The target is a homing endonuclease LAGLIDADG domain-containing protein from Thermofilaceae.

Target sequence: MSREPLRRVSYTERKSKKAEHGGVVQVCHFYPYTYSKKPEVSAVCPWSELVLFAESLGARLSGKRSLRVGDGVYKRLLVFGVVRERIRDPSKAGELREIVAGLDEYELHFWFAKFIAATERGRQALNRPARAFRVLYGLD

Starting nanobody, numbered sequentially along its chain: EVQLVESGGGLVQPGRSLTLSCAASGFTVEDNLMGWYRQAPGKQRELVAAIIRRRIRYADSVKGRFTISRDNAKNSIYLQMNSLRPEDTALYYCAALLLPSFADYWGQGTQVTVSS

Computed backbone of the complex, before any changes:
Amino acid sequence: MSREPLRRVSYTERKSKKAEHGGVVQVCHFYPYTYSKKPEVSAVCPWSELVLFAESLGARLSGKRSLRVGDGVYKRLLVFGVVRERIRDPSKAGELREIVAGLDEYELHFWFAKFIAATERGRQALNRPARAFRVLYGLD
Amino acid sequence: EVQLVESGGGLVQPGRSLTLSCAASGFTVEDNLMGWYRQAPGKQRELVAAIIRRRIRYADSVKGRFTISRDNAKNSIYLQMNSLRPEDTALYYCAALLLPSFADYWGQGTQVTVSS
């Protein structure tokens, strides 16, 4: 049996007036439980990049628009998505993946907890801890 | 009350060494992201070194010359600066990012001047 309950990540699409992304942006939603009605975090992040990262961590797709993943994979995907939204150069996505994959248990908990706490104060509150992440790991 | 108090700055000749200290109160340095930043006149503040638990990061310009360390018993962090260059001249700040709140705290800074 699975050792930990599965968590869910999915995405939706939203039209963007800036049109630089073909008029559509993908918003990834992070649900603390498979059956949760509300995400605890949402982040603008290409779904294909999130899926690529999840697969590199050993996760399997459970559907076209959703992943069901264990706790450790979930936390890494959430940290990735939050930071990815705030990276201007898309070519840095691979470097971000490697950094987040390499976080030890304490570092992962630190960033996960920081982002969760910030989201309770609104999306703009994520900007400062995400910037701190980028500065610390050389992604600024 | 959170406080960060830097010390150890001064005027030194190129090629010499200097150690900066930052004493923290109101939180535990071991459990939080700690760092050293610097700001030279007319430039933006930049990261010099940062530490969280066992992970350390240095700016490329100081790798191999500077060492960040932490003394948990004294609740302090340090920056050992070796092989100092004139371009290291700056106001050096200790900084903390605390769990779980989103808060940045900064010291008042300590001046390092490298000049012959």
């Amino acid at each position: 049996m699975s050792r930990e309950p599965l968590r869910r990540v999915s995405y939706t699409e939203r039209k963007s007036k800036k049109a630089e992304h073909g008029g559509v942006v993908q918003v990834c939603h992070f649900y603390p439980y498979t059956y949760s009605k509300k995400p605890e975090v949402s982040a603008v992040c290409p779904w294909s990049e999130l899926v690529l990262f999840a697969e590199s961590l050993g996760a399997r797709l459970s559907g076209k628009r959703s992943l069901r993943v264990g706790d450790g994979v979930y936390k890494r995907l959430l940290v990735f998505g939050v930071v990815r939204e705030r990276i201007r150069d898309p070519s840095k996505a691979g470097e971000l993946r490697e950094i987040v994959a390499g976080l030890d248990e304490y570092e992962l908990h630190f960033w996960f907890a920081k982002f969760i706490a910030a989201t309770e104060r609104g999306r703009q509150a994520l900007n400062r801890p995400a910037r701190a992440f980028r500065v610390l790991y050389g992604l600024d | 009350e959170v406080q960060l108090v830097e010390s150890g700055g001064g005027l030194v000749q190129p090629g010499r060494s200097l150690t900066l200290s930052c004493a923290a109160s109101g939180f535990t340095v071991e459990d939080n992201l700690m760092g050293w930043y610097r700001q030279a006149p007319g430039k933006q503040r930049e990261l010099v070194a940062a530490i969280i638990r066992r992970r350390i990061r240095y700016a490329d310009s100081v790798k191999g010359r500077f060492t960040i360390s932490r003394d948990n018993a004294k609740n302090s962090i340090y920056l050992q600066m070796n092989s100092l260059r004139p371009e290291d001249t700056a106001l050096y700040y200790c900084a903390a990012l605390l769990l779980p709140s989103f808060a940045d705290y900064w010291g008042q800074g300590t001046q390092v001047t490298v000049s012959s």

Every structure and binding effect here is a computer prediction about the interface, not a measurement.

Q: The starting nanobody is the first baseline. Its R57, in CDR2, hydrogen-bonds to the backbone of target V135 and lies against L136, while its A103, in CDR3, grazes target K114. What does R57M+A103Q do?

A: The modelled interaction gets weaker, and the variant cannot be placed reliably. Methionine cannot supply arginine's hydrogen bond, a plausible cost, although either swap could be responsible. The baseline stays.

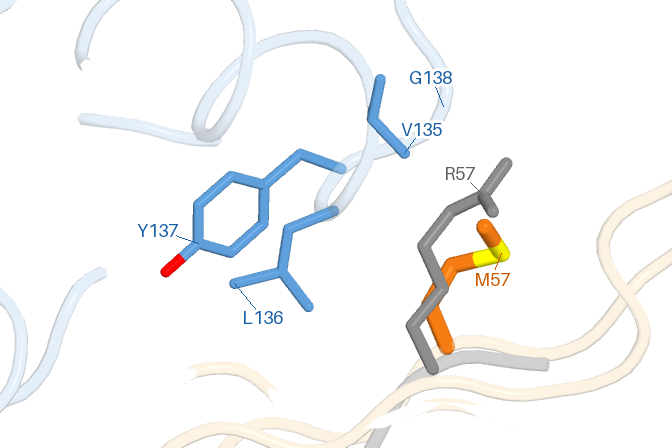
R57M near target V135, L136, Y137 and G138, with the old side chain gray, the new one orange and target residues blue. Only one of the repeated predictions is pictured each time, with dashes for its possible hydrogen bonds; the text follows the consensus of the predictions, so the two can differ.

Q: Binder L98, in CDR3, makes a backbone hydrogen bond to target K114. How does L98Y fare?

A: The variant is expected to be a weaker binder and is dropped. Its position on the target is uncertain. Tyrosine offers the same backbone atoms, so the difficulty may lie in accommodating its larger ring.

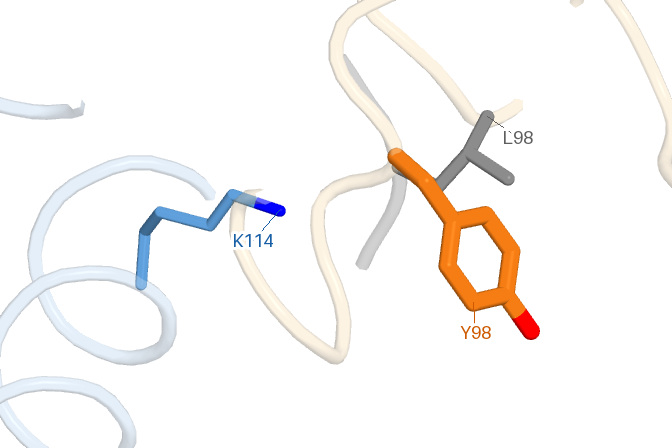
L98Y beside target K114, with the variant laid onto the earlier design's pose.

Q: Binder S101 also hydrogen-bonds to target K114 through its backbone. What follows from S101E?

A: The modelled interaction stays about the same, and the baseline stands. E101 finds no consistent partner on the target. An added negative charge probably earns little unless it is held within reach of a positive one.

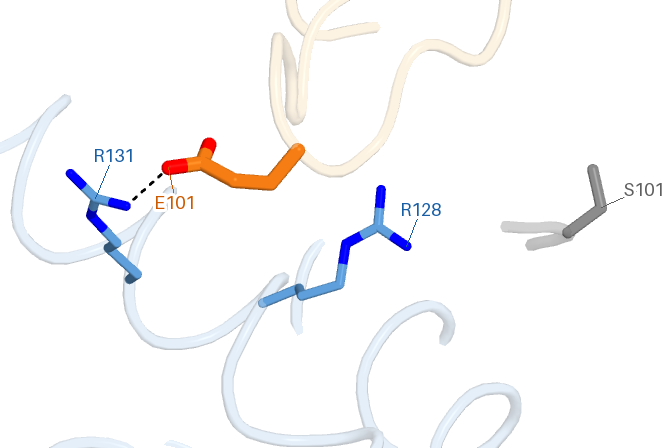
S101E near target R128 and R131, with the old binder laid onto the new pose.

Q: Binder R53, in CDR2, rests against Y106 on a target helix. What happens when R53G removes the side chain?

A: Predicted binding is essentially unchanged, so the swap is not kept. The variant's placement is unclear, but the outcome suggests that arginine contributes little here.

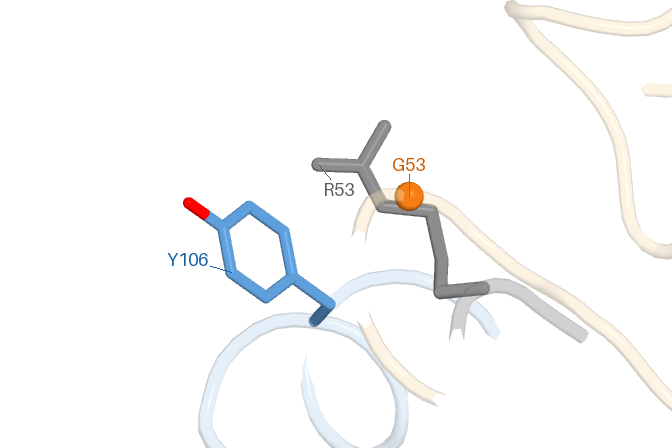
R53G beside target Y106.

Q: Binder D31, in CDR1, makes a backbone hydrogen bond to target Y106, and binder I52, in CDR2, leans on target F110. What is the effect of D31V+I52E?

A: A weaker binder is expected, and no dependable arrangement emerges. Putting a charged glutamate against a phenylalanine ring probably costs favorable contact with water, though this trial cannot separate that from D31V.

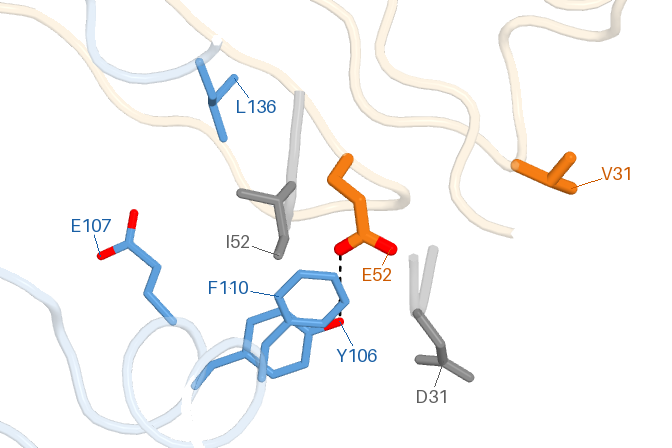
I52E and D31V with target Y106, E107, F110 and L136.

Q: Besides the backbone bond from binder L98 to target K114, CDR3 offers a salt bridge from binder D104 to target R128. How does L98Q+D104Q compare with the baseline?

A: The modelled interaction weakens, leaving the new contacts unresolved. Neutral glutamine cannot preserve the salt bridge, and it is more polar than the leucine at 98. Either loss might matter.

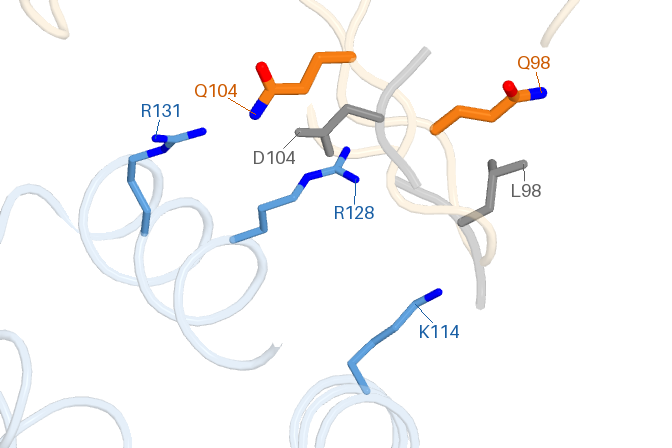
D104Q and L98Q with target K114, R128 and R131.

Q: Binder I52 touches target F110, and binder R57 engages target V135 and L136. What comes of I52V+R57L?

A: This variant is expected to be a weaker binder, with no trustworthy placement. Valine shortens the reach toward the target's ring and leucine gives up arginine's hydrogen bond, so both swaps are suspects.

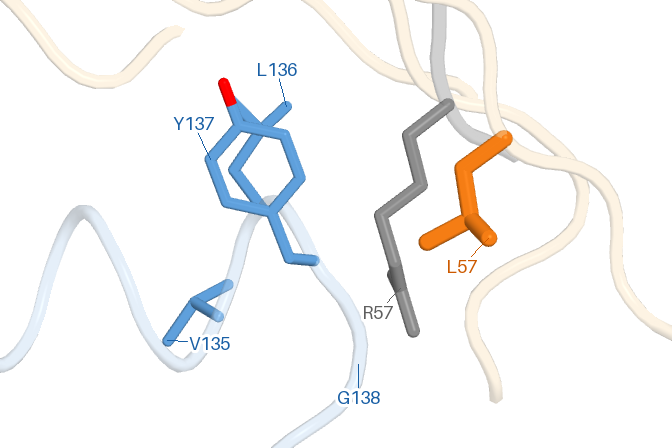
R57L with target V135, L136, Y137 and G138.

Q: Binder E30, in CDR1, only brushes target Y106, as binder A50, in CDR2, does target L136. What does E30L+A50Y do?

A: The modelled interaction gets weaker, so the starting design remains the baseline. The geometry is too uncertain to explain why. Tyrosine may crowd a space suited to alanine, but E30L could also contribute.

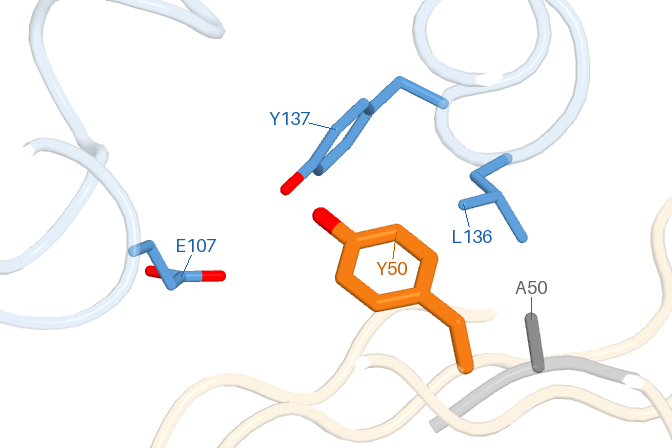
A50Y with target E107, L136 and Y137.

Q: Binder I52 and R53 lie against target F110 and Y106, respectively. How does I52L+R53M fare?

A: It is expected to be a much stronger binder and becomes the baseline. L52 reaches target F110, W111 and L136, while M53 spreads across target Y106, E107 and F110. Binder D31 loses its backbone bond to Y106. Leucine's different branching and methionine's flexible, nonpolar chain seem to fit this largely hydrophobic patch better, although the credit belongs to the pair.

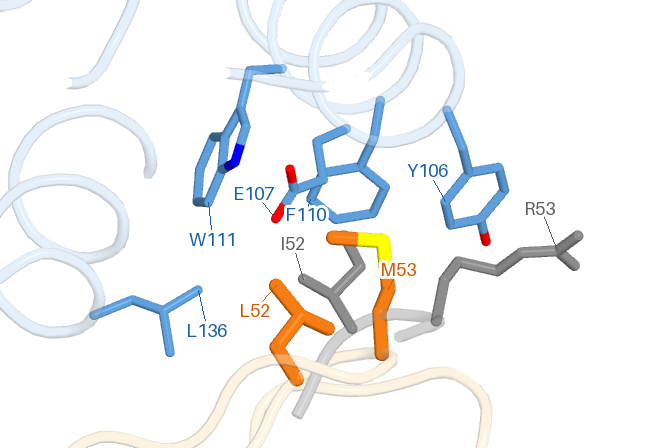
I52L and R53M with target Y106, E107, F110, W111 and L136.

Q: Binder M53 now covers target Y106, E107 and F110. Binder R57 holds target V135 and L136 and also forms a salt bridge with D140. What happens with M53G+R57F?

A: The modelled interaction gets much weaker, and the variant has no well-defined position. Glycine removes a packing side chain, and phenylalanine can make neither of arginine's polar links. Losing both at once may leave CDR2 poorly anchored.

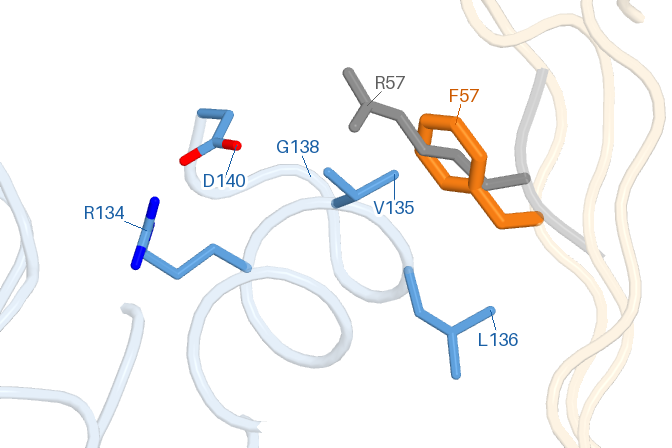
R57F with target R134, V135, L136, G138 and D140.

Q: In the same baseline, binder F102 in CDR3 nestles among target F110, W111, K114, R128, P129 and A132, while binder R57 engages target V135, L136 and D140. What about R57F+F102M?

A: The result is expected to be a weaker binder and is set aside. F57 still touches target V135 and L136, but without the hydrogen bond or salt bridge. M102 sits against target A117, A118 and P129, and binder D104 gains contact with target R128. The lost polar links and the departure from the aromatic patch are both plausible causes.

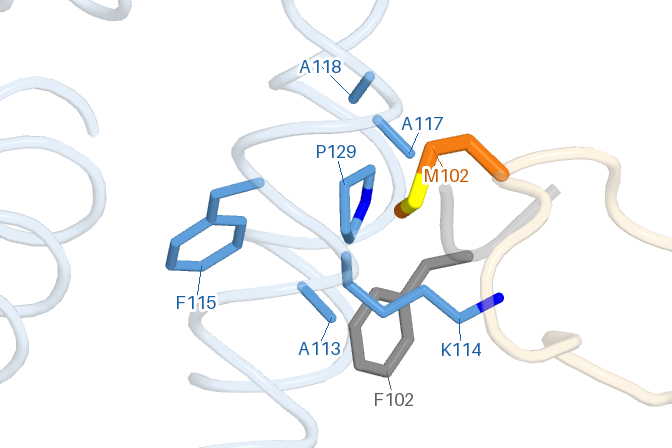
F102M near target K114, A117, A118 and P129, with the old binder laid onto the new pose.

Q: Binder L33, in CDR1, contacts target A132 and L136, and binder M53 contacts target Y106, E107 and F110. What does L33F+M53G do?

A: Predicted binding holds roughly level, and the baseline is retained. F33 meets target F110, W111 and L136, while G53 hardly reaches Y106. Binder D31 regains its backbone bond to target Y106, and binder L99 picks up target A113. The ring may compensate for the missing methionine, or neither swap may matter much.

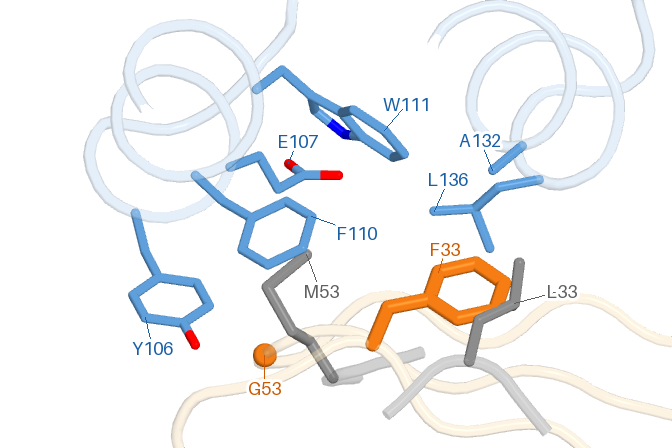
L33F and M53G with target Y106, E107, F110, W111, A132 and L136.

Q: Binder P100, in CDR3, sits at the edge of contact with target K114 and R121. Binder R57 still engages target V135, L136 and D140. How does R57L+P100D turn out?

A: The modelled interaction gets stronger, and both swaps enter the baseline. D100 forms salt bridges with target K114 and R121, whereas L57 keeps only target L136. The nanobody shifts, bringing its L33, M53 and L97 against target V135, W111 and R128, respectively. Its framework L47 leaves target V135, and its R55 loses a salt bridge to target E107. The new charge pairing probably outweighs these losses, though this trial alone cannot show that.

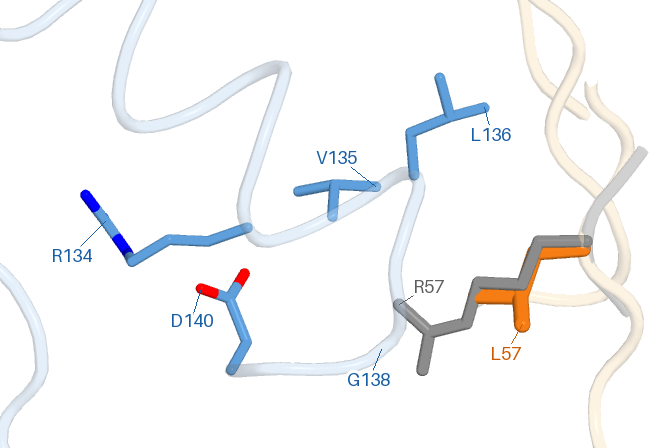
R57L with target R134, V135, L136, G138 and D140.

Q: Binder R55, in CDR2, now lies along target L136 and Y137, and binder L97, in CDR3, along target R128, R131 and A132. What is the effect of R55M+L97W?

A: A much weaker binder is expected, and its contacts cannot be assigned with confidence. Tryptophan may be too bulky to sit against this helix, and removing the charge at 55 may add to the cost.

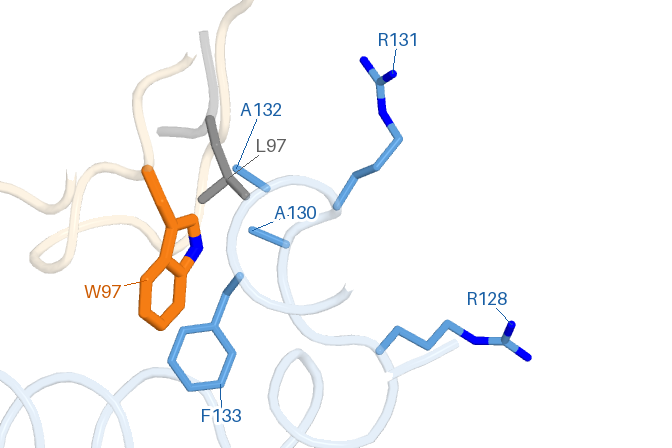
L97W with target R128, A130, R131, A132 and F133.

Q: The baseline keeps L97 against target R128, R131 and A132, and its L99 touches target F110, K114 and A132. What does L97W+L99M do?

A: The modelled interaction again gets much weaker. W97 touches only target R131, while M99 keeps leucine's partners and adds target P129. Binder F102 loses target A125, and binder D104 loses a salt bridge to target R131. Its presence in both trials makes tryptophan the likelier culprit, but it is never tested alone.

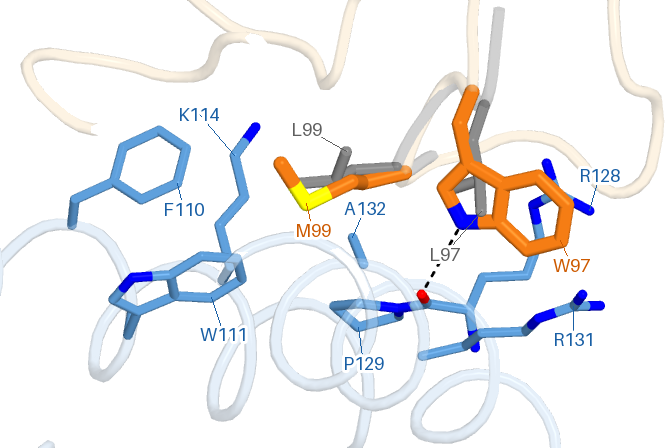
L99M and L97W with target F110, K114, R128, P129, R131 and A132.

Q: Binder L57 touches only target L136. What happens with L57R?

A: The variant is expected to be a stronger binder and takes over as the baseline. R57 hydrogen-bonds to the backbone of target V135, contacts L136 and G138, and pairs with D140. Binder M53 and R55 recover their contact and salt bridge, respectively, with target E107. Arginine appears to suit this helix end because it reaches both a backbone carbonyl and a nearby acid. With R57L undone, the earlier gain can be credited to P100D.

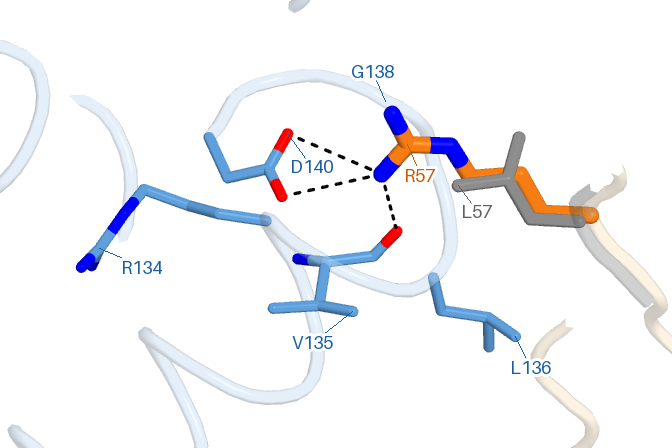
L57R with target R134, V135, L136, G138 and D140.

Q: Binder L52 sits among target F110, W111 and L136, and binder F102 now rests on target A125. How does L52Y+F102Y fare?

A: The modelled interaction becomes much weaker, and neither swap is kept. Y52 retains leucine's partners and adds target A132, but Y102 merely skims target R128. Binder R55 gains a hydrogen bond to target Y137, while binder L33 loses target L136 and binder M53 loses target E107 and W111. The ring at 52 may displace its neighbors, though the added hydroxyl at 102 could also be to blame.

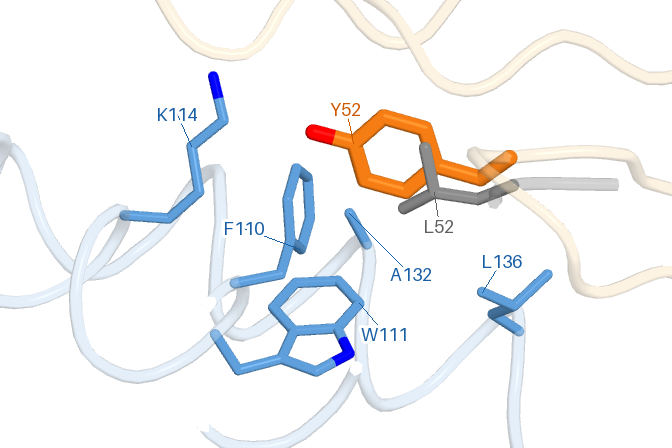
L52Y with target F110, W111, K114, A132 and L136.

The best design overall carries I52L+R53M+P100D and is expected to be a much stronger binder than the start.

Its sequence: EVQLVESGGGLVQPGRSLTLSCAASGFTVEDNLMGWYRQAPGKQRELVAAILMRRIRYADSVKGRFTISRDNAKNSIYLQMNSLRPEDTALYYCAALLLDSFADYWGQGTQVTVSS

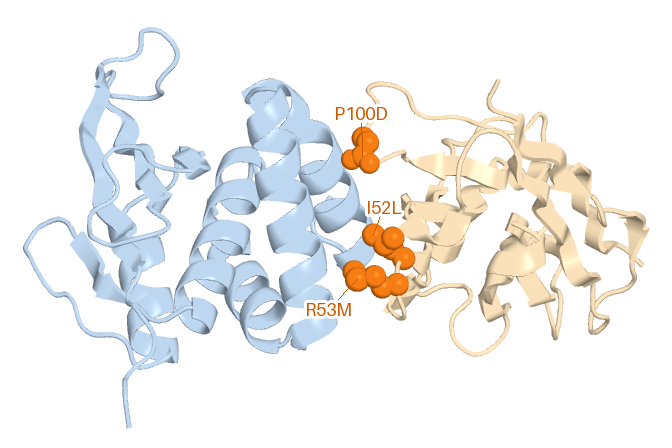
The whole final complex, with the target pale blue, the binder pale orange and side chains that differ from the start as orange spheres.

The predictions favor a binder that covers the target's hydrophobic helical surface, around F110, W111, A132 and L136, with medium-sized nonpolar side chains. Leucines at binder positions 33, 52, 97 and 99 and methionine at 53 fill this role. Position 53 looks forgiving, since glycine there can leave predicted binding unchanged.

Around that patch, the models favor complementary charges. In CDR2, binder R54, R55 and R57 pair with target D104, E107 and D140, respectively, and R57 also bonds to the target's V135 backbone. In CDR3, binder D100 pairs with target K114 and R121, and binder D104 with target R128 and R131. The binder's backbone at 98, 101 and 103 also holds target R128.

The predictions argue against tyrosine at binder position 98 and a nonpolar replacement for R57. On the less certain evidence of paired swaps, they also disfavor large rings at 50, 52 and 97, an acid at 52, replacing F102, and neutralizing binder D104. Added charge is favored where it meets an opposite charge, and nonpolar contact where it leaves neighboring side chains in place.